# Reading a nanobody interface on a DUF6166 protein

The surface this nanobody covers combines strands, a short loop and neighbouring helices. It belongs to a DUF6166 domain-containing protein from Alphaproteobacteria.

Target: MKNYRGDRTIDGVAVTVDGAPLPERTDLLEISRDGFEWSYEGHAPAQLAFAMLVDHFGNPTLAKSHYERFMRDVVANFGNEWEYTSADIDAALGAVAA

Starting nanobody: QVQLQESGGGLVQAGGSLRLSCAASGHTIILATIGWFRQAPGKEREFVGAIRVISGSTSYADSVKDRFTISRDNAKNTVYLEMNNLKPEDTAVYYCAADIGLSRYYYDPKYYDYWGQGTQVTVSS

The two are predicted to dock like this:
């Protein structure tokens, strides 16, 4: 239903949800002060994983439970111009969390 | 590193069916996009269809829509291409490919990192 996208630009990375900027949500959990990153395991990719799951679930507690695994299994593998959907997130968490 | 091996190709009469398999080894493909491409002699490689393995979401080229179906068996780390109502113009070498980076450009072969060696499908009239 929702469509998440990431792009690397000359001014840094851009992450959107349905075309709008994805909030970092450091207000809920500050994992990184350096914004979003991907394609490796680390604090900035973990912040991206958390932000995606907060937006997807609408539930910070659930996002806190899953973001580290989602970072390792999904975000760490993203290429430069990636796309991931709400359906992909649900399936990944079911396949991983189950 | 993922290794992909296609199988199930062969000679079939027009109107017939074949099912191709794309077996992966070395790494699970559950978190990847698997694309099917084909190349007829003297032509460029053509997108056939793709599956987001984790969700099962599929996309198809217009020329094969409603005749071809992509499915998966996660336990076997394998994706299938079921081809029905085959036509002579479907004759080609069929390749499967994996994109672990999940590019939005699932129809473009340059965004796929791993490729199988291909399997020949020949449809006689």
């Amino acid at each position: 239903m929702k469509n998440y996208r990431g792009d690397r630009t000359i001014d840094g990375v851009a992450v959107t949800v349905d075309g709008a900027p994805l909030p970092e949500r450091t207000d809920l959990l500050e994992i990184s002060r350096d914004g979003f990153e991907w394609s490796y395991e680390g604090h900035a990719p973990a912040q991206l994983a958390f932000a995606m799951l907060v937006d997807h679930f609408g539930n910070p507690t659930l996002a806190k439970s899953h973001y580290e695994r989602f970072m390792r299994d999904v975000v760490a593998n993203f290429g430069n111009e990636w796309e991931y959907t709400s359906a992909d997130i649900d399936a990944a968490l079911g396949a991983v969390a189950a | 590193q993922v290794q992909l091996q296609e199988s199930g190709g062969g000679l079939v009469q027009a109107g017939g069916s074949l099912r191709l398999s794309c077996a992966a080894s070395g790494h699970t493909i559950i978190l990847a996009t698997i694309g099917w491409f084909r190349q007829a002699p003297g032509k460029e490689r053509e997108f056939v269809g793709a599956i987001r393995v984790i969700s099962g979401s599929t996309s198809y080229a217009d020329s094969v829509k409603d005749r071809f179906t992509i499915s998966r068996d996660n336990a076997k780390n394998t994706v299938y291409l079921e081809m029905n109502n085959l036509k002579p113009e479907d004759t080609a070498v069929y390749y499967c490919a994996a994109d672990i980076g999940l590019s939005r450009y699932y129809y473009d072969p340059k965004y796929y990192d791993y490729w199988g060696q291909g399997t020949q499908v020949t449809v006689s009239s």

Every structure and binding effect described here is computed, not measured. Numbering runs sequentially along each chain, without an antibody scheme. Mutations always belong to the binder, and each mutant is made from and compared with the incumbent, the best design so far.

## CDR2 and CDR3

The starting design has no reliable pose, so the contacts of its CDR3 residue L102 are unknown. What does L102→M do to the strength of the complex?

Prediction: It strengthens it, and the mutant becomes the incumbent. M102 packs against target Y84 and forms a backbone-to-backbone hydrogen bond with target E83. Its flexible, unbranched side chain may help the loop settle against the strand.

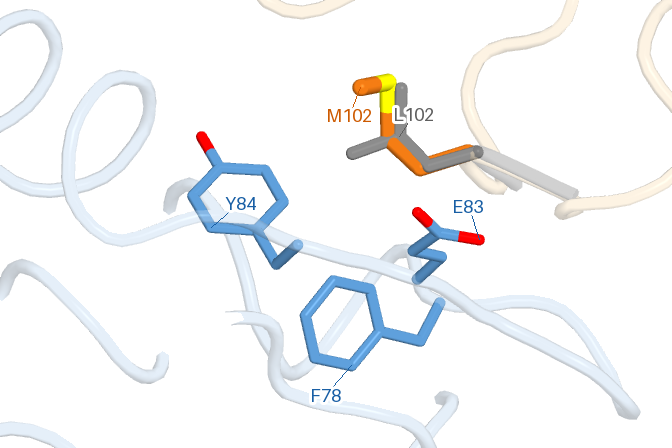
L102→M beside target F78, E83 and Y84, with the old side chain gray, the new one orange and target residues blue. These views use one predicted model apiece and draw its polar contacts as dashes; some don't hold up in repeat predictions, and the text doesn't count them.

In CDR2, S55 rests against target A87 and D88 and hydrogen bonds to D88. How does S55→Y affect target engagement?

Prediction: Probably much weaker engagement. No reliable pose remains, suggesting that a bulky ring cannot replace a small hydroxyl against this helix.

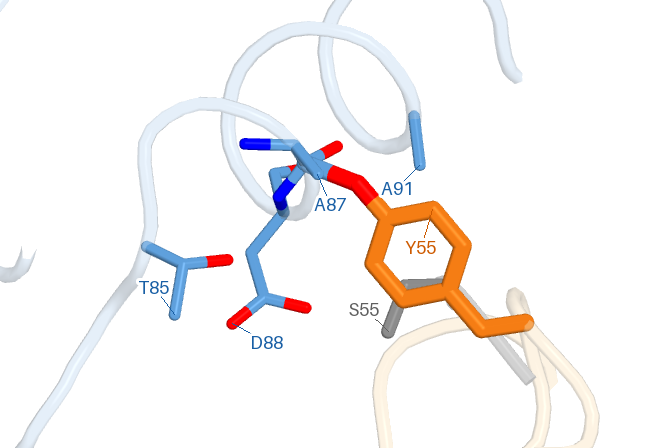
S55→Y beside target T85, A87, D88 and A91.

Binder R52 forms a salt bridge with target D88 and a hydrogen bond to the backbone of target E83. Does R52→I improve binding?

Prediction: No, it makes binding far worse, and the pose becomes uncertain. Isoleucine can supply neither polar interaction, which likely explains the loss.

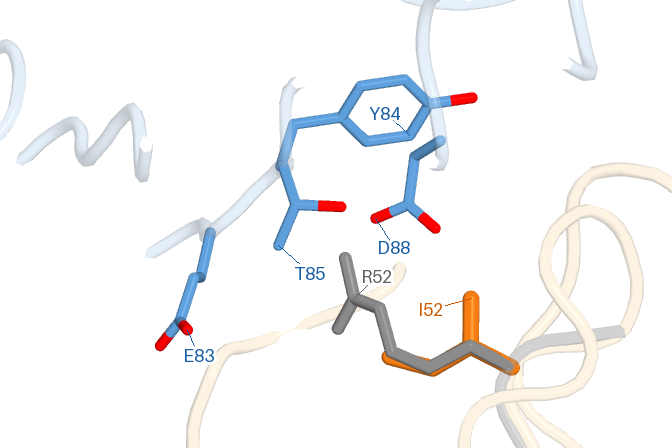
R52→I, laid onto the earlier design's pose, beside target E83, Y84, T85 and D88.

Binder R104 forms a salt bridge with target D7, packs against E83 and the like-charged R5, and hydrogen bonds to the backbones of E81 and W82. S55 sits against target A87 and D88. Following S55→R + R104→T, how does the binder compare with the incumbent?

Prediction: It binds far worse, with no dependable placement. Crowding at 55 or lost reach at 104 could be responsible.

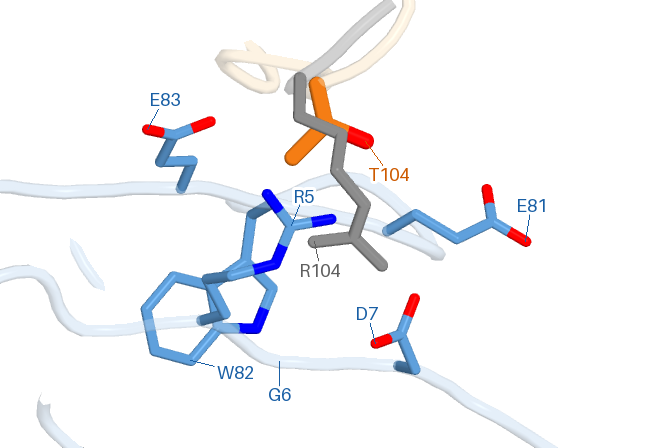
R104→T beside target R5, D7, E81, W82 and E83.

R52 links target D88 with the E83 backbone. What is the binding consequence of R52→K?

Prediction: Decline. The pose is uncertain even though the charge is preserved. Arginine's longer reach and multiple hydrogen bond donors may be needed to hold both partners.

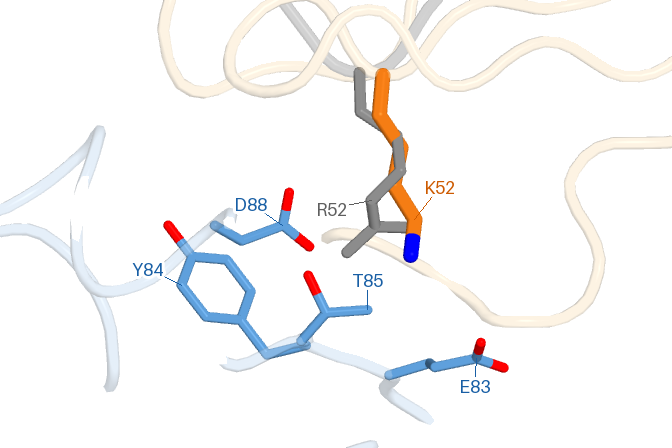
R52→K beside target E83, Y84, T85 and D88.

Binder Y105 lies against target E81. Is Y105→D a gain, a loss or a wash?

Prediction: Loss. The model finds no convincing pose, plausibly because aspartate removes packing surface and brings negative charge toward a glutamate.

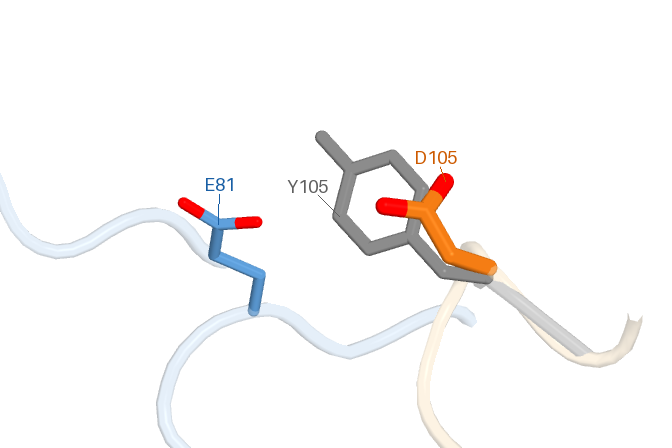
Y105→D beside target E81.

Binder G101 makes a backbone-to-backbone hydrogen bond with target G79. What does G101→P do to the complex?

Prediction: It weakens it greatly, leaving no trustworthy pose. Proline lacks an amide hydrogen and restricts the backbone, either of which could disrupt this close approach.

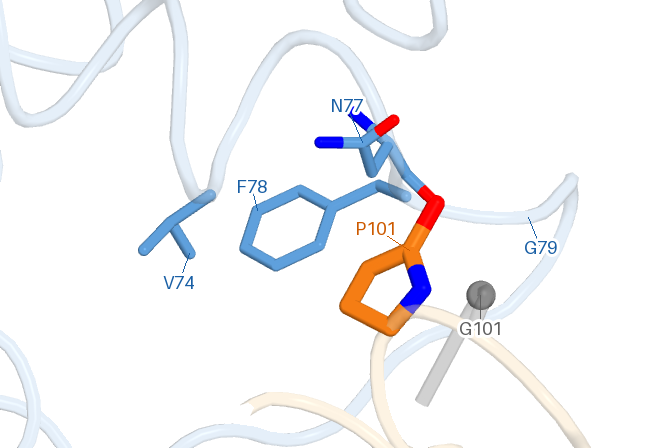
G101→P beside target V74, N77, F78 and G79.

## Around target E81

CDR3 residue Y111 only grazes target E81. What follows for engagement from Y111→K?

Prediction: Probably stronger engagement, and this mutant replaces the incumbent. K111 forms a salt bridge with E81, apparently turning a marginal contact into a useful charge pair.

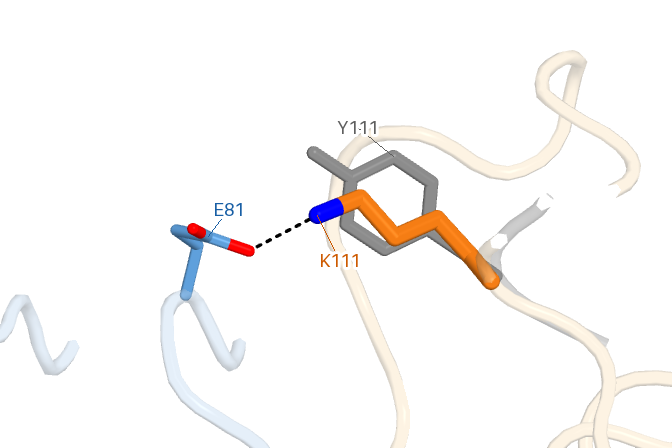
Y111→K beside target E81.

Y105 still packs against target E81. Does Y105→S improve binding?

Prediction: No, it makes binding worse. Serine scarcely reaches E81. Binder R104 gains a salt bridge to E81 and a hydrogen bond to the target G6 backbone, but these seem not to offset the lost packing.

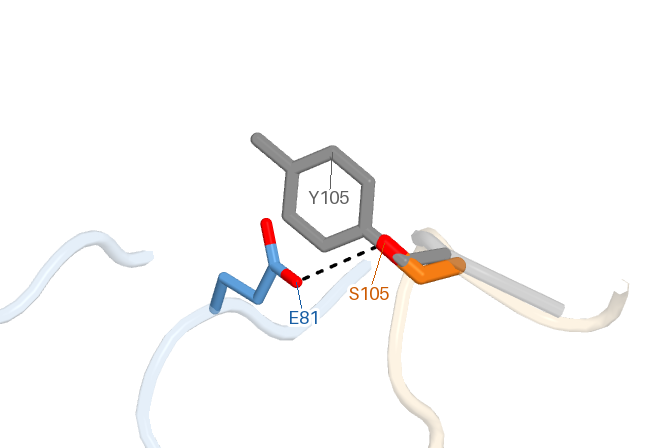
Y105→S beside target E81.

## The helices and adjoining loop

In this incumbent, S55 only brushes target D88, and I100 only brushes target N77. How does S55→K + I100→Y compare?

Prediction: It binds worse. Y100 packs against N77, K55 finds no lasting partner, and the pose shifts. Binder Q1 gains a hydrogen bond to the target S39 backbone, and binder H27 gains bonds to target N77 and the D73 backbone. Meanwhile, R52 and G101 lose their bonds to the target backbone, and binder I54 leaves target D88. The new contacts appear to be a poor trade, though neither mutation can be singled out.

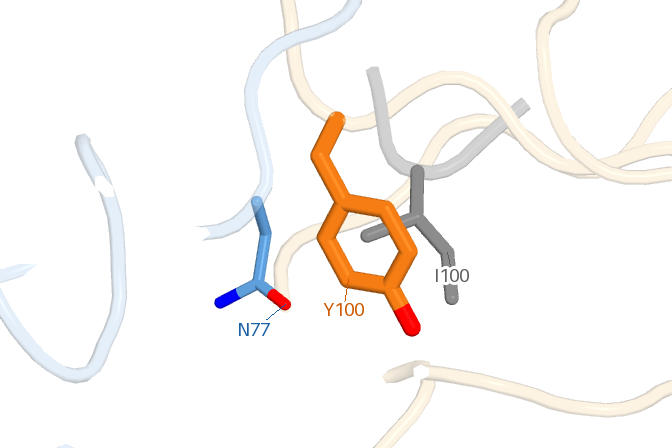
I100→Y beside target N77.

CDR1 residue L31 lightly touches target D73, Y84 and A92, while R52 holds target D88 and the E83 backbone. What verdict describes the effect of L31→I + R52→K?

Prediction: Decline, and a large one, with no reliable pose. R52→K was already unfavourable alone, so this says little about isoleucine at 31.

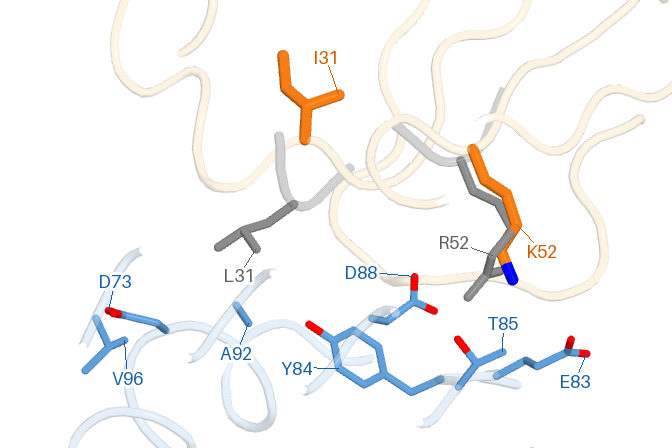
L31→I + R52→K beside target D73, E83, Y84, D88 and A92.

CDR2 residue I54 packs against target D88, A91 and A92. Gain, loss or wash for I54→F?

Prediction: A large loss. F54 retains A91 and A92 and reaches target A95, but gives up D88. The ring may fit this helix poorly, although that modest change in contacts hardly explains the size of the drop.

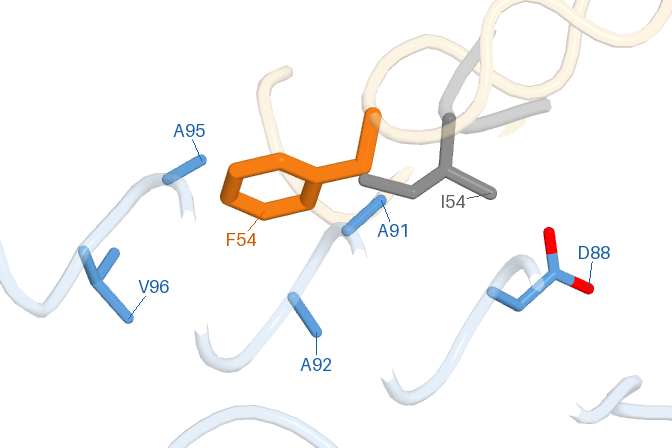
I54→F beside target D88, A91, A92 and A95.

S55 grazes target D88, and G101 pairs with the target G79 backbone. What does S55→G + G101→A do to the strength of the complex?

Prediction: It weakens it sharply, and the pose becomes uncertain. Removing the hydroxyl at 55 or adding a methyl at 101 could each be at fault.

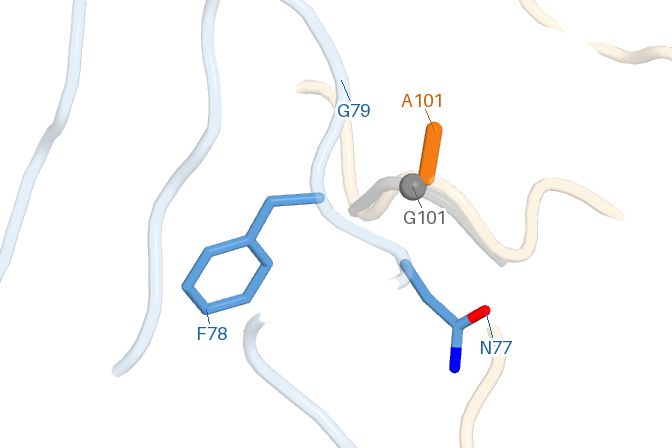
G101→A beside target N77, F78 and G79.

## Target E81 and D73

Y105 rests against target E81, which now also pairs with K111. In this setting, how does Y105→D affect engagement?

Prediction: Probably weaker engagement. D105 sits close to E81, suggesting charge repulsion. Binder R104 gains a hydrogen bond to the target G6 backbone but stops packing against E81.

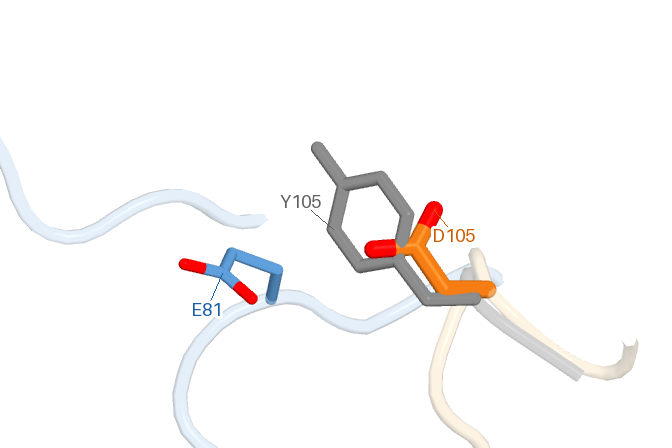
Y105→D beside target E81.

L31 makes only glancing contact with target D73, Y84 and A92. Does L31→N improve binding?

Prediction: Yes, greatly, and the mutant becomes the incumbent. N31 hydrogen bonds to the backbone of target D73. A specific polar contact seems to suit this spot better than a loosely packed leucine.

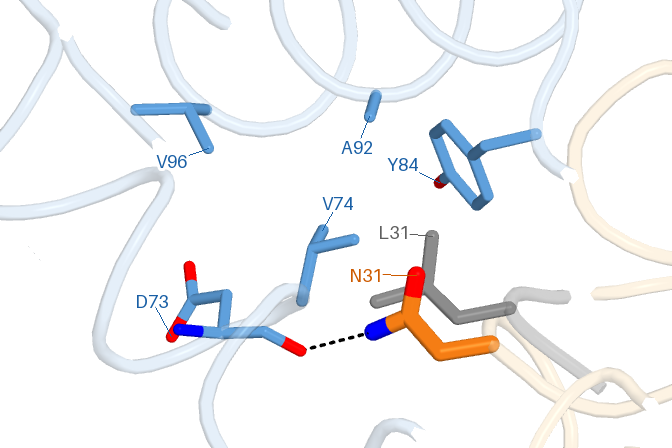
L31→N beside target D73, V74, Y84 and A92.

K111 forms a salt bridge with target E81. Following the reversion K111→Y, how does the binder compare with the incumbent?

Prediction: It binds worse. Tyrosine again makes only slight contact with E81, supporting the inference that the salt bridge matters even with N31 present.

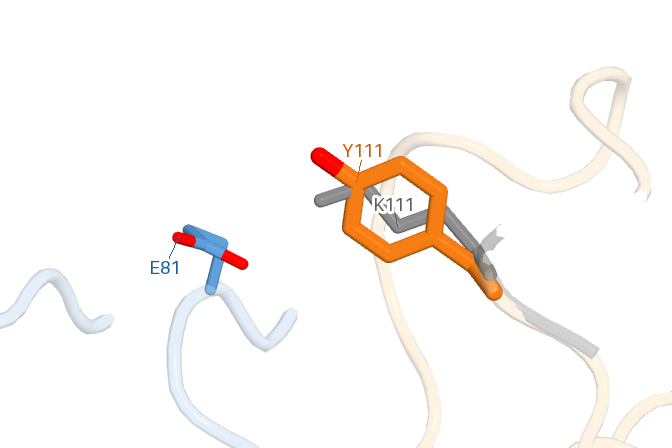
K111→Y beside target E81.

## Along the target strands

R52 continues to join target D88 and the E83 backbone. What does R52→Y bring?

Prediction: Decline, and a steep one. No dependable pose emerges. Tyrosine can donate a hydrogen bond but cannot form the salt bridge, and like isoleucine and lysine it seems unable to do both of arginine's jobs.

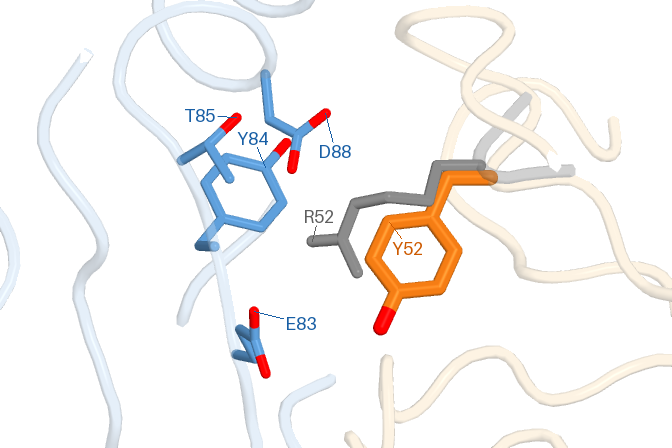
R52→Y beside target E83, Y84, T85 and D88.

Binder S103 lightly contacts target E81 and W82. Is S103→T a gain, a loss or a wash?

Prediction: Loss. T103 grazes only E81, and binder I100 loses its packing against target N77. The added methyl may nudge the whole loop out of position.

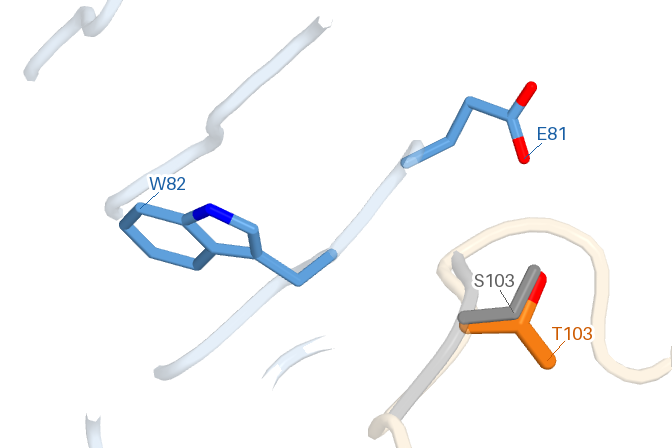
S103→T beside target E81 and W82.

R104 pairs with target D7, packs against E83 and the positively charged R5, and shares a backbone hydrogen bond with E81. Y105 lies against target E81. What does R104→Y + Y105→L do to the strength of the complex?

Prediction: It strengthens it, and the mutant becomes the incumbent. Y104 spreads across target R5, D7, E81, W82 and E83 and hydrogen bonds to D7, while L105 preserves packing on E81. Binder S103 gains a hydrogen bond to E81, and K111 now packs against it too. Removing repulsion with R5 while still engaging D7 is a plausible benefit, but neither mutation is tested alone.

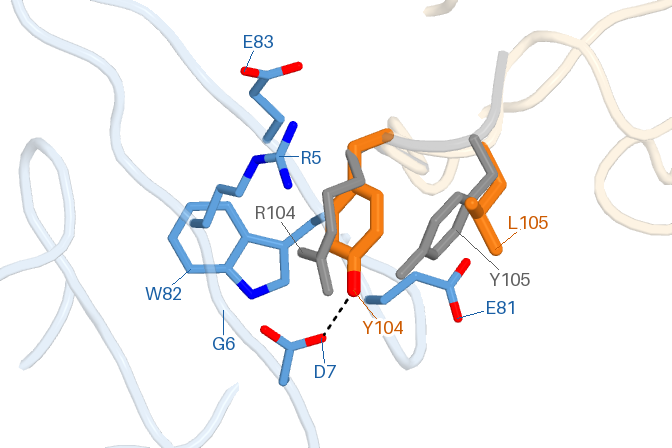
R104→Y + Y105→L beside target R5, D7, E81, W82 and E83.

## What the target asks of a binder

The best design carries L31→N + L102→M + R104→Y + Y105→L + Y111→K. It has a confidently modelled interface and is predicted to bind far better than the start.

Final nanobody: QVQLQESGGGLVQAGGSLRLSCAASGHTIINATIGWFRQAPGKEREFVGAIRVISGSTSYADSVKDRFTISRDNAKNTVYLEMNNLKPEDTAVYYCAADIGMSYLYYDPKKYDYWGQGTQVTVSS

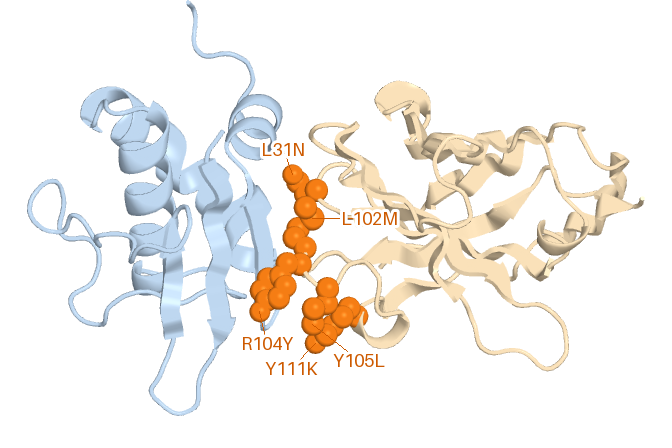
The final complex, with the target pale blue, the binder pale orange and side chains that differ from the start as orange spheres.

Along the target's strands and loop, the predictions favor a closely fitted CDR3. Glycine at 101 pairs with the target G79 backbone, while methionine at 102 pairs with the E83 backbone and packs against F78 and Y84. Target E81 is best served by a small hydroxyl at 103, a sizeable uncharged side chain at 105 and lysine at 111. Tyrosine at 104, tested only with leucine at 105, covers the neighbouring strands and bonds to target D7.

On the helical side, the predictions favor arginine at 52 to link target D88 with the E83 backbone, isoleucine at 54 against A91 and A92, and serine at 55 beside D88. Isoleucine at 100 rests on target N77. Asparagine is preferred at 31, although its bond to target D73 is not among the final model's contacts.

The same predictions argue against replacing R52, even with lysine, and against aromatic rings at 54 or 55, proline at 101, threonine at 103, and serine or aspartate at 105.